The target is the Co2+/Mg2+ efflux protein ApaG from a Flavobacteriales bacterium: MESLTTEGVEVTVKNNFEEELSDPTKPEFIFSYQISIKNDNNYPIQLLSRKWFVFDSKGDHYEVEGNGVIGKQPKLNPENSHKYESGTSLTSPIGRMRGYYIMENMISKEKFKVYIPEFDLIAPFVLN

The starting design is a 68-residue minibinder: RLTPRAERSVRRLAAFILRRRLRERGVDRPPTPEEVAALLATATVSAGADGEAWHAEFSEEAIEEILR

The site centres on a target strand running through E85, G87 and S89, which pairs backbone to backbone with the binder's second strand, residues 54 to 58. The binder's first helix lies across the target's E18, L21 and E28, while its strands reach the target's Y33, R50, V64 and I70. Every structure and outcome here reflects how a computer model sees the interface, and none comes from an experiment. Each new design is made from the best so far, the incumbent, and compared with it.

What happens with W54→Y + A56→F + S59→D + E61→D? W54 rests against the target's I30 and G87 to S89, A56 pairs with its strand, S59 meets its I70, and E61 grazes its K72.

The design is predicted to bind worse. Both aspartates form salt bridges with target K72, and F56 lies along the target strand, but Y54 keeps side-chain packing only with target S89. That lost packing may outweigh the new charge pairs.

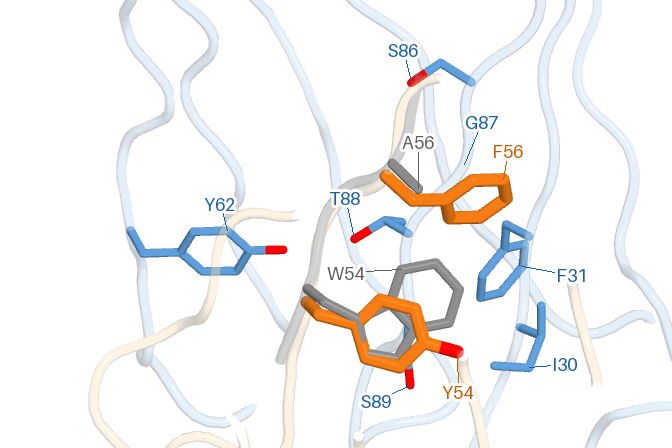
W54→Y + A56→F near target I30 and S86 to S89, with old side chains gray, new ones orange and target residues blue. Each close-up shows one of several predicted models, with close polar atoms joined by dashes; a bond that most other predictions lack is treated as absent in the text.

How about R21→Y + H55→F + A56→F + E60→P? R21 forms a salt bridge with target E85, which E60 also approaches. H55 hydrogen-bonds to target Y33 and S86, and A56 makes backbone bonds.

This scores far below the incumbent. F55 adds contact with target M97 but cannot make histidine's hydrogen bonds, and Y21 reduces the salt bridge to a hydrogen bond. Either polar loss could be responsible, as could the bulk at binder position 56.

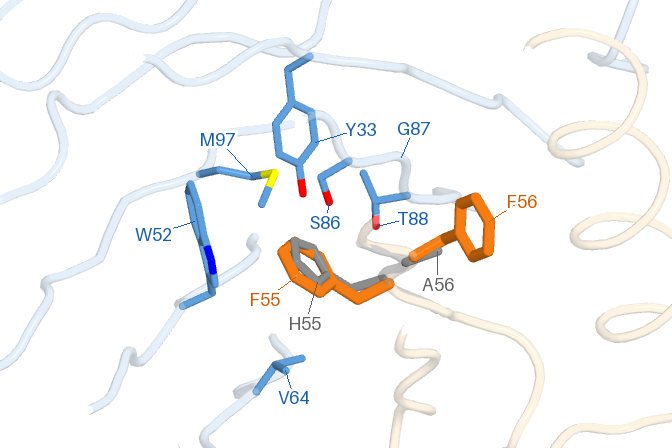
H55→F + A56→F among target Y33, W52, V64 and M97.

What would you expect from S9→V + E57→R? S9 hydrogen-bonds to target E28, and E57 pairs with target R50.

The pair is predicted to be highly damaging. V9 settles against target E28 and I30, while R57 puts a positive charge beside target R50. Turning attraction into repulsion is the likeliest cause.

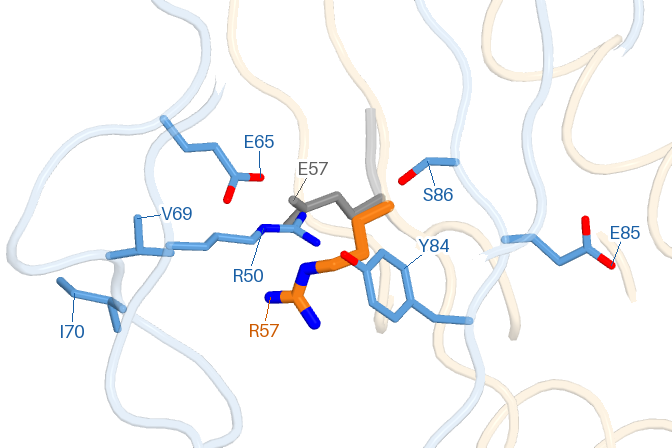
E57→R beside target R50, I70 and Y84.

Where does H55→F + A56→R + F58→Q + E60→S lead? H55 bonds to target Y33 and S86, A56 and F58 pair with the target strand, and E60 sits near target E85.

It is expected to be a much weaker binder. The strand pairing largely survives and S60 gains bonds to the backbone of target K83, but the histidine's hydrogen bonds vanish again. Binder positions 55 and 56 have changed together twice, so their effects cannot be separated.

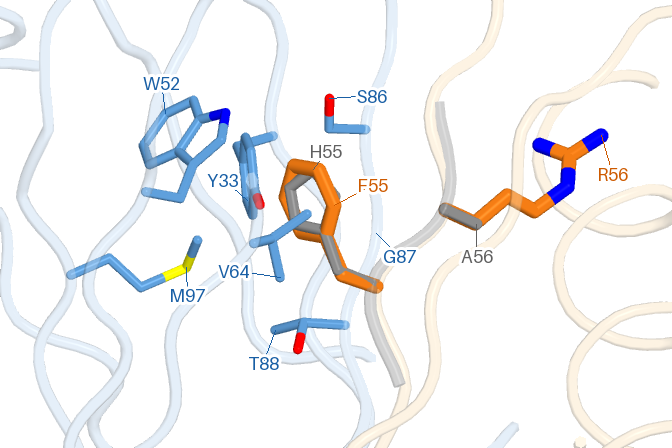
H55→F + A56→R near target Y33, W52, S86 and G87.

And R5→Y + R21→A + A53→R + F58→H? R5 touches target K26, A53 touches target Y62, and both R21 and F58 engage target E85.

The combination is predicted to be deleterious. Y5 and R53 extend to target E28 and T91 respectively, but A21 loses the salt bridge and H58 keeps only its backbone bond. A looser hold around target E85 is a plausible reason.

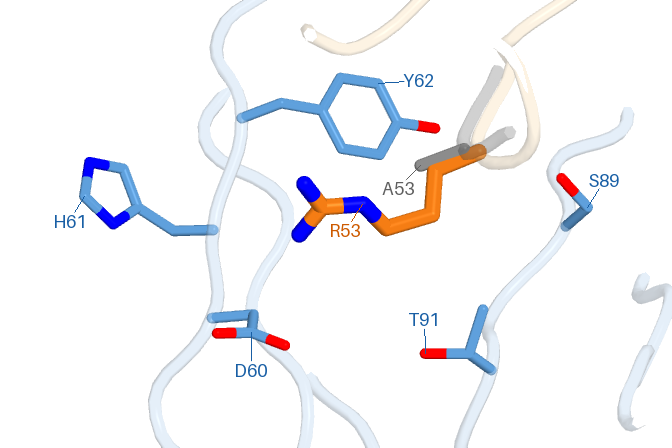
A53→R near target Y62 and T91.

What follows from T44→N + E52→R + A56→L + I63→A? T44 brushes target R50, I70 and G71, E52 and A56 bond through their backbones, and I63 leans on target E85.

It is predicted to bind far worse. Those backbone bonds persist, while N44 and A63 make no lasting contact. Such modest changes do not explain so large a drop, though leucine may fit poorly at binder position 56.

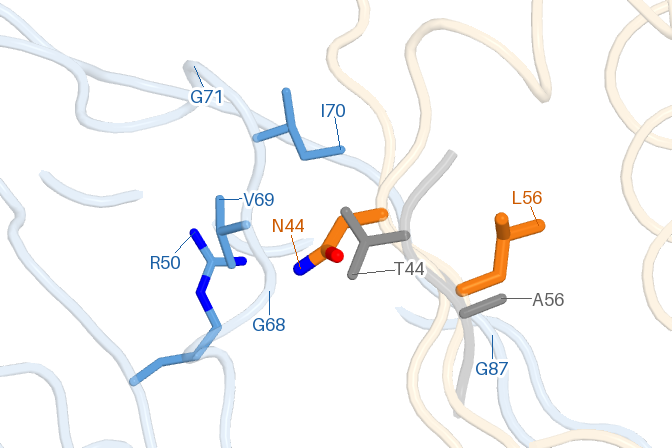
A56→L + T44→N with target R50, I70 and G87.

How does R20→K + E57→S + E60→Q + E61→D fare? R20 pairs with target E85 and E57 with target R50, while E60 lies near target E85 and E61 skims target K72.

The set is predicted to be neutral, and the incumbent stays. K20 keeps its salt bridge, and S57 hydrogen-bonds to target R50 and S86. A small polar side chain seems able to stand in for glutamate here.

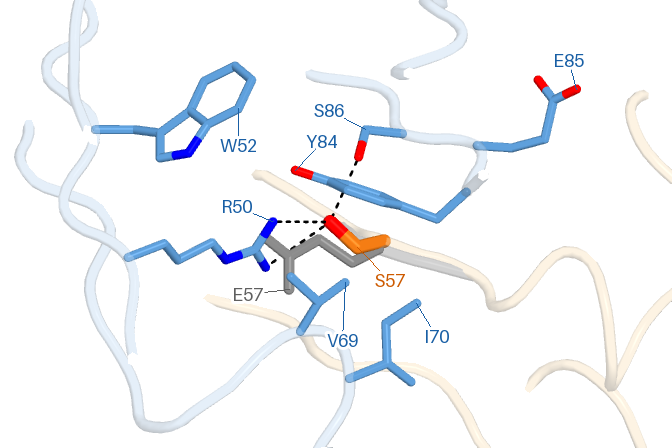
E57→S beside target R50, Y84 and S86.

What of T44→D + E57→S? T44 makes only glancing contact around target R50, whose salt bridge partner is E57.

This design scores above the incumbent and replaces it. D44 takes over the salt bridge and touches target I70, while S57 hydrogen-bonds to target R50 and S86. The arginine now has a partner on each binder strand, which probably accounts for the gain.

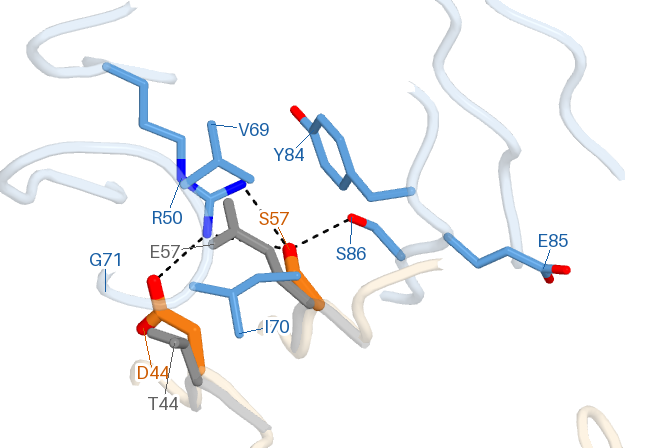
T44→D + E57→S around target R50, I70 and S86.

Which way does R20→D + F58→I go? Both old residues engage target E85, R20 by charge and F58 through its backbone.

The result is expected to be a far weaker binder. I58 preserves the backbone bond, but D20 drops out of contact. An acid is probably ill suited to a position near the target's acidic E18 and E85, although losing the aromatic ring may also matter.

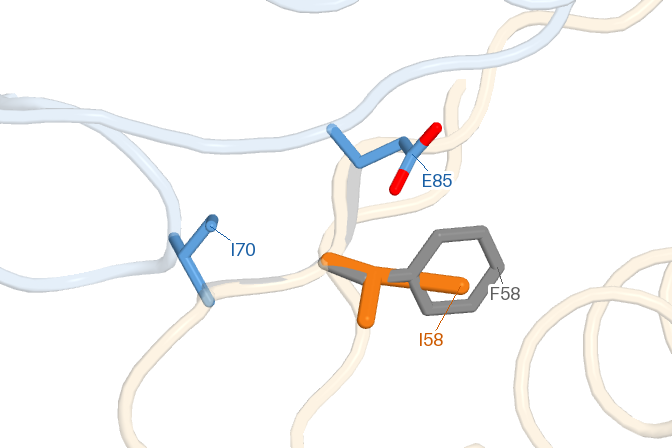
F58→I near target I70 and E85.

What do you make of F16→Y + I17→R + E52→L + A56→S? F16 covers target E18 and L21, I17 touches target E85, and E52 and A56 make backbone bonds to the target strand.

These mutations are predicted to be strongly deleterious. R17 gains a salt bridge to target E85, but binder R21 loses its own, and Y16 no longer reaches target E18. Binder L13 also leaves target G87, so the design may simply exchange one charge pair for another while shedding packing.

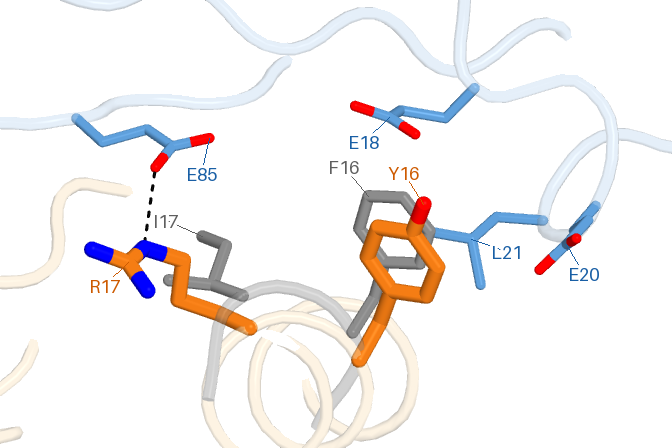
F16→Y + I17→R with target E18, L21 and E85.

How would R21→K + I63→M compare? R21 pairs with target E85, which I63 now only grazes.

The change is predicted to be tolerated, scoring about level, and is not carried forward. K21 retains the salt bridge and M63 rests against the same glutamate, suggesting that either positive side chain can serve at binder position 21.

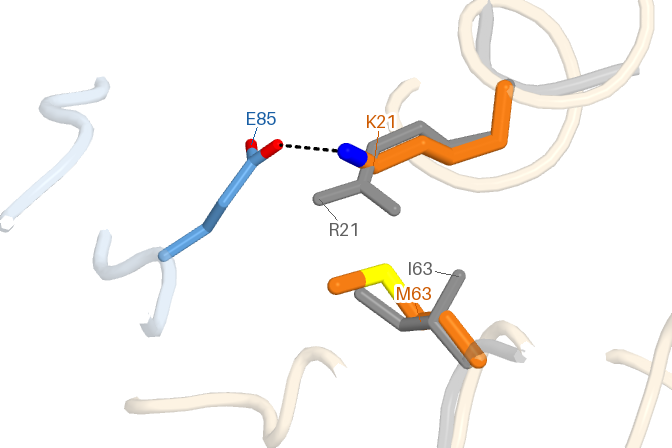
R21→K + I63→M beside target E85.

What about L13→I + E60→K? L13 spans target L21 and G87, while E60 touches target K83 and lies close to the like charge of target E85.

This one scores below the incumbent. I13 loses target G87, K60 makes only faint contact, and salt bridges to target E85 and K72 disappear elsewhere. Isoleucine branches nearer the backbone than leucine and may fit less well, though the lysine could share the blame.

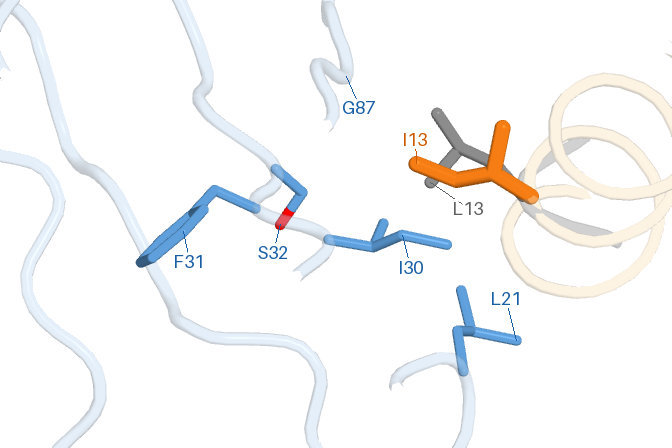
L13→I among target L21, I30 and G87.

Where would you place S9→V + R12→M + T42→L + S46→R? S9 bonds to target E28 and R12 to the backbone of target E20 and L21. T42 and S46 lightly touch target I70 and V64 respectively.

It is predicted to bind worse. V9 and M12 offer packing in place of hydrogen bonds, and R46 finds the backbone of target E65. That new bond may not repay the polar contacts lost along the helix.

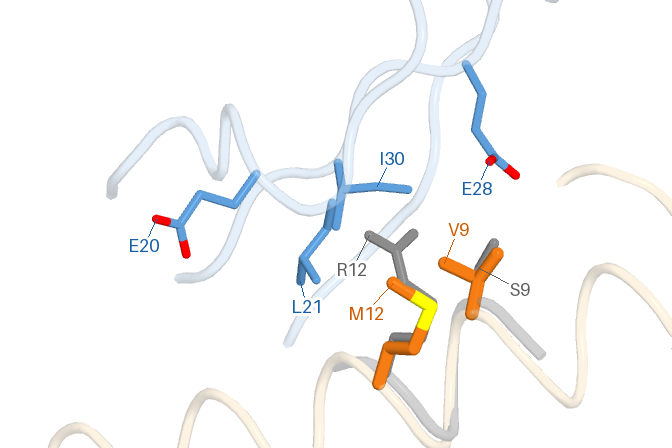
S9→V + R12→M near target E20, L21, E28 and I30.

What comes of F16→L + T42→A? F16 lies over target E18 and L21, and T42 is at the fringe of target I70.

The pair is predicted to be advantageous, giving a new incumbent. L16 keeps both contacts, A42 stays peripheral, and binder R20 switches its salt bridge from target E85 to target E18. The smaller leucine may make room for that switch, but neither mutation is tested alone.

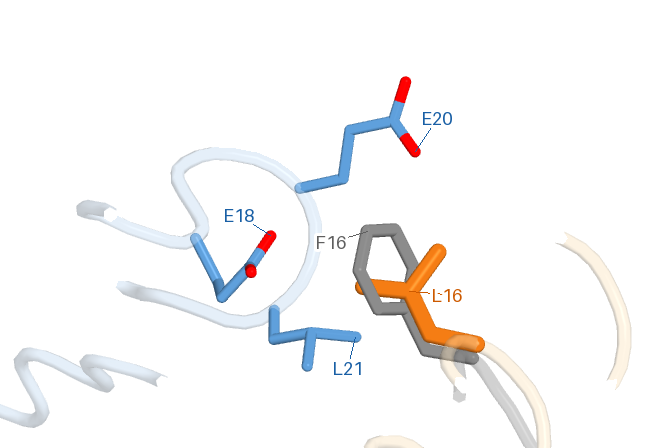
F16→L beside target E18, E20 and L21.

How does L2→P + G48→N + W54→F + S57→E turn out? L2 and G48 have no persistent target contact, W54 lies against target I30 and G87 to S89, and S57 bonds to target R50 and S86.

This is expected to be a stronger binder, and all four mutations are kept. N48 bonds to target D60 and touches target Y62, F54 still covers target I30, T88 and S89, and E57 joins binder D44 in pairing with target R50. The added loop contact and the second acid are both plausible contributors.

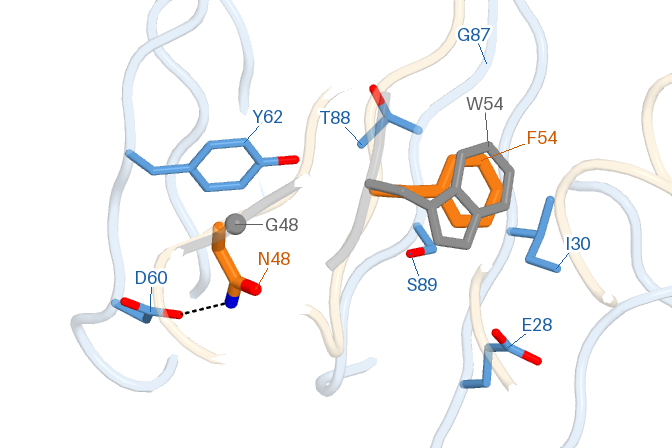
W54→F + G48→N with target I30, D60, Y62 and S89.

What does F54→W + A56→G do? F54 sits against target I30, T88 and S89, and the backbone of A56 bonds to target S86 and G87.

It is predicted to be damaging. W54 regains contact with target G87 and a side-chain bond to target S89, and G56 keeps the backbone bonds, so the contacts do not explain the loss. Glycine's flexibility may destabilize the binder strand.

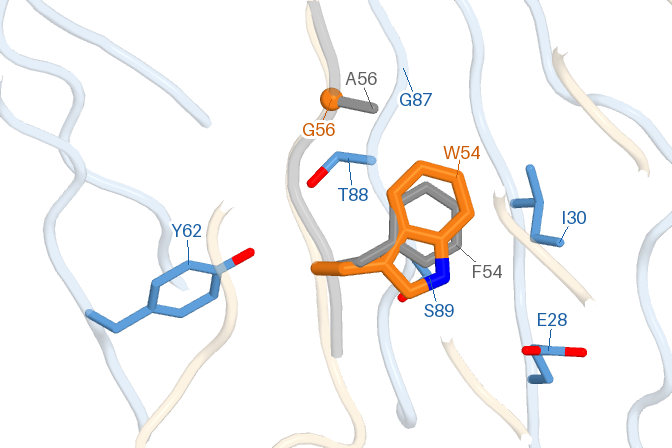
F54→W + A56→G near target I30, G87, T88 and S89.

And what if the mutations are L13→I + E60→D? L13 contacts target L21 and G87, while E60 now just skims target K83.

The design scores far below the incumbent. I13 trades target L21 for target I30, and D60 gains a backbone bond to target K83 but brings its charge near target E85. Altered helix packing and repulsion could both contribute.

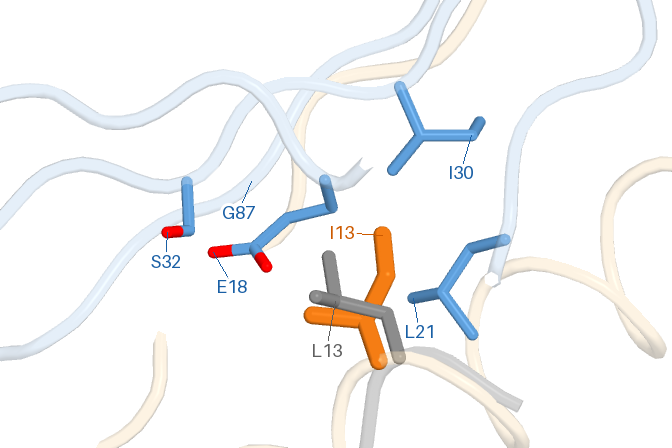
L13→I with target L21, I30, S32 and G87.

What is your guess for D44→V + E57→Y? Both acids form salt bridges with target R50 and touch target I70.

It is predicted to bind much worse. Both replacements still touch target I70, and Y57 lies against target R50 and Y84, but the salt bridges are gone. Packing alone appears to be a poor substitute for complementary charge.

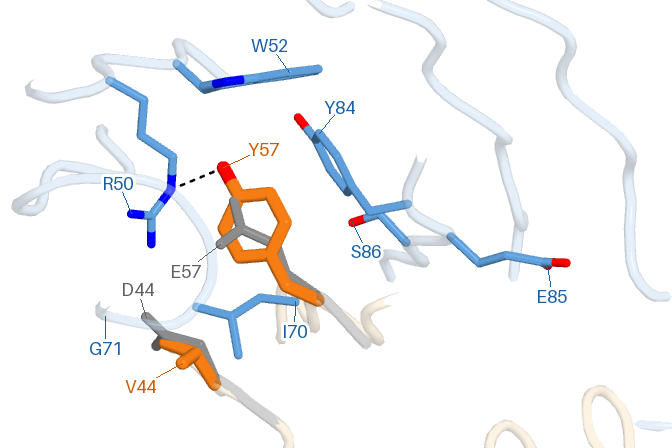
D44→V + E57→Y around target R50, I70 and Y84.

The best design overall carries L2→P + F16→L + T42→A + T44→D + G48→N + W54→F. Its interface is modelled with confidence, and it is predicted to bind far better than the start: RPTPRAERSVRRLAALILRRRLRERGVDRPPTPEEVAALLAAADVSANADGEAFHAEFSEEAIEEILR

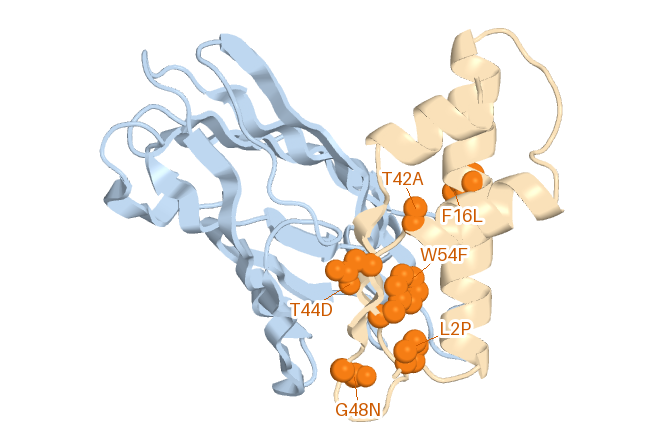
The final complex, with the target pale blue, the binder pale orange and side chains that differ from the start as orange spheres.

So what does this target want? The predictions favor a binder strand, residues 54 to 58, paired with the target's E85 to S89. Along it they favor phenylalanine or tryptophan at 54 to cover target I30, histidine at 55 to bond with target Y33, alanine at 56 and phenylalanine at 58. Target R50 is best served by acids at binder positions 44 and 57, although serine is workable at 57, and asparagine at binder position 48 extends the interface to target D60. On the binder helix, the preference is for leucines at 13 and 16 against target L21, hydrogen-bonding side chains at 9 and 12, and positive charges at 20 and 21 facing target E18 and E85.

The predictions disfavor a positive charge beside target R50, the removal of both its acidic partners, and an acid at binder position 20. Every design that replaces binder L13, H55, A56 or F58 also scores lower. Because the mutations always come in groups, each of these single-position preferences remains an inference.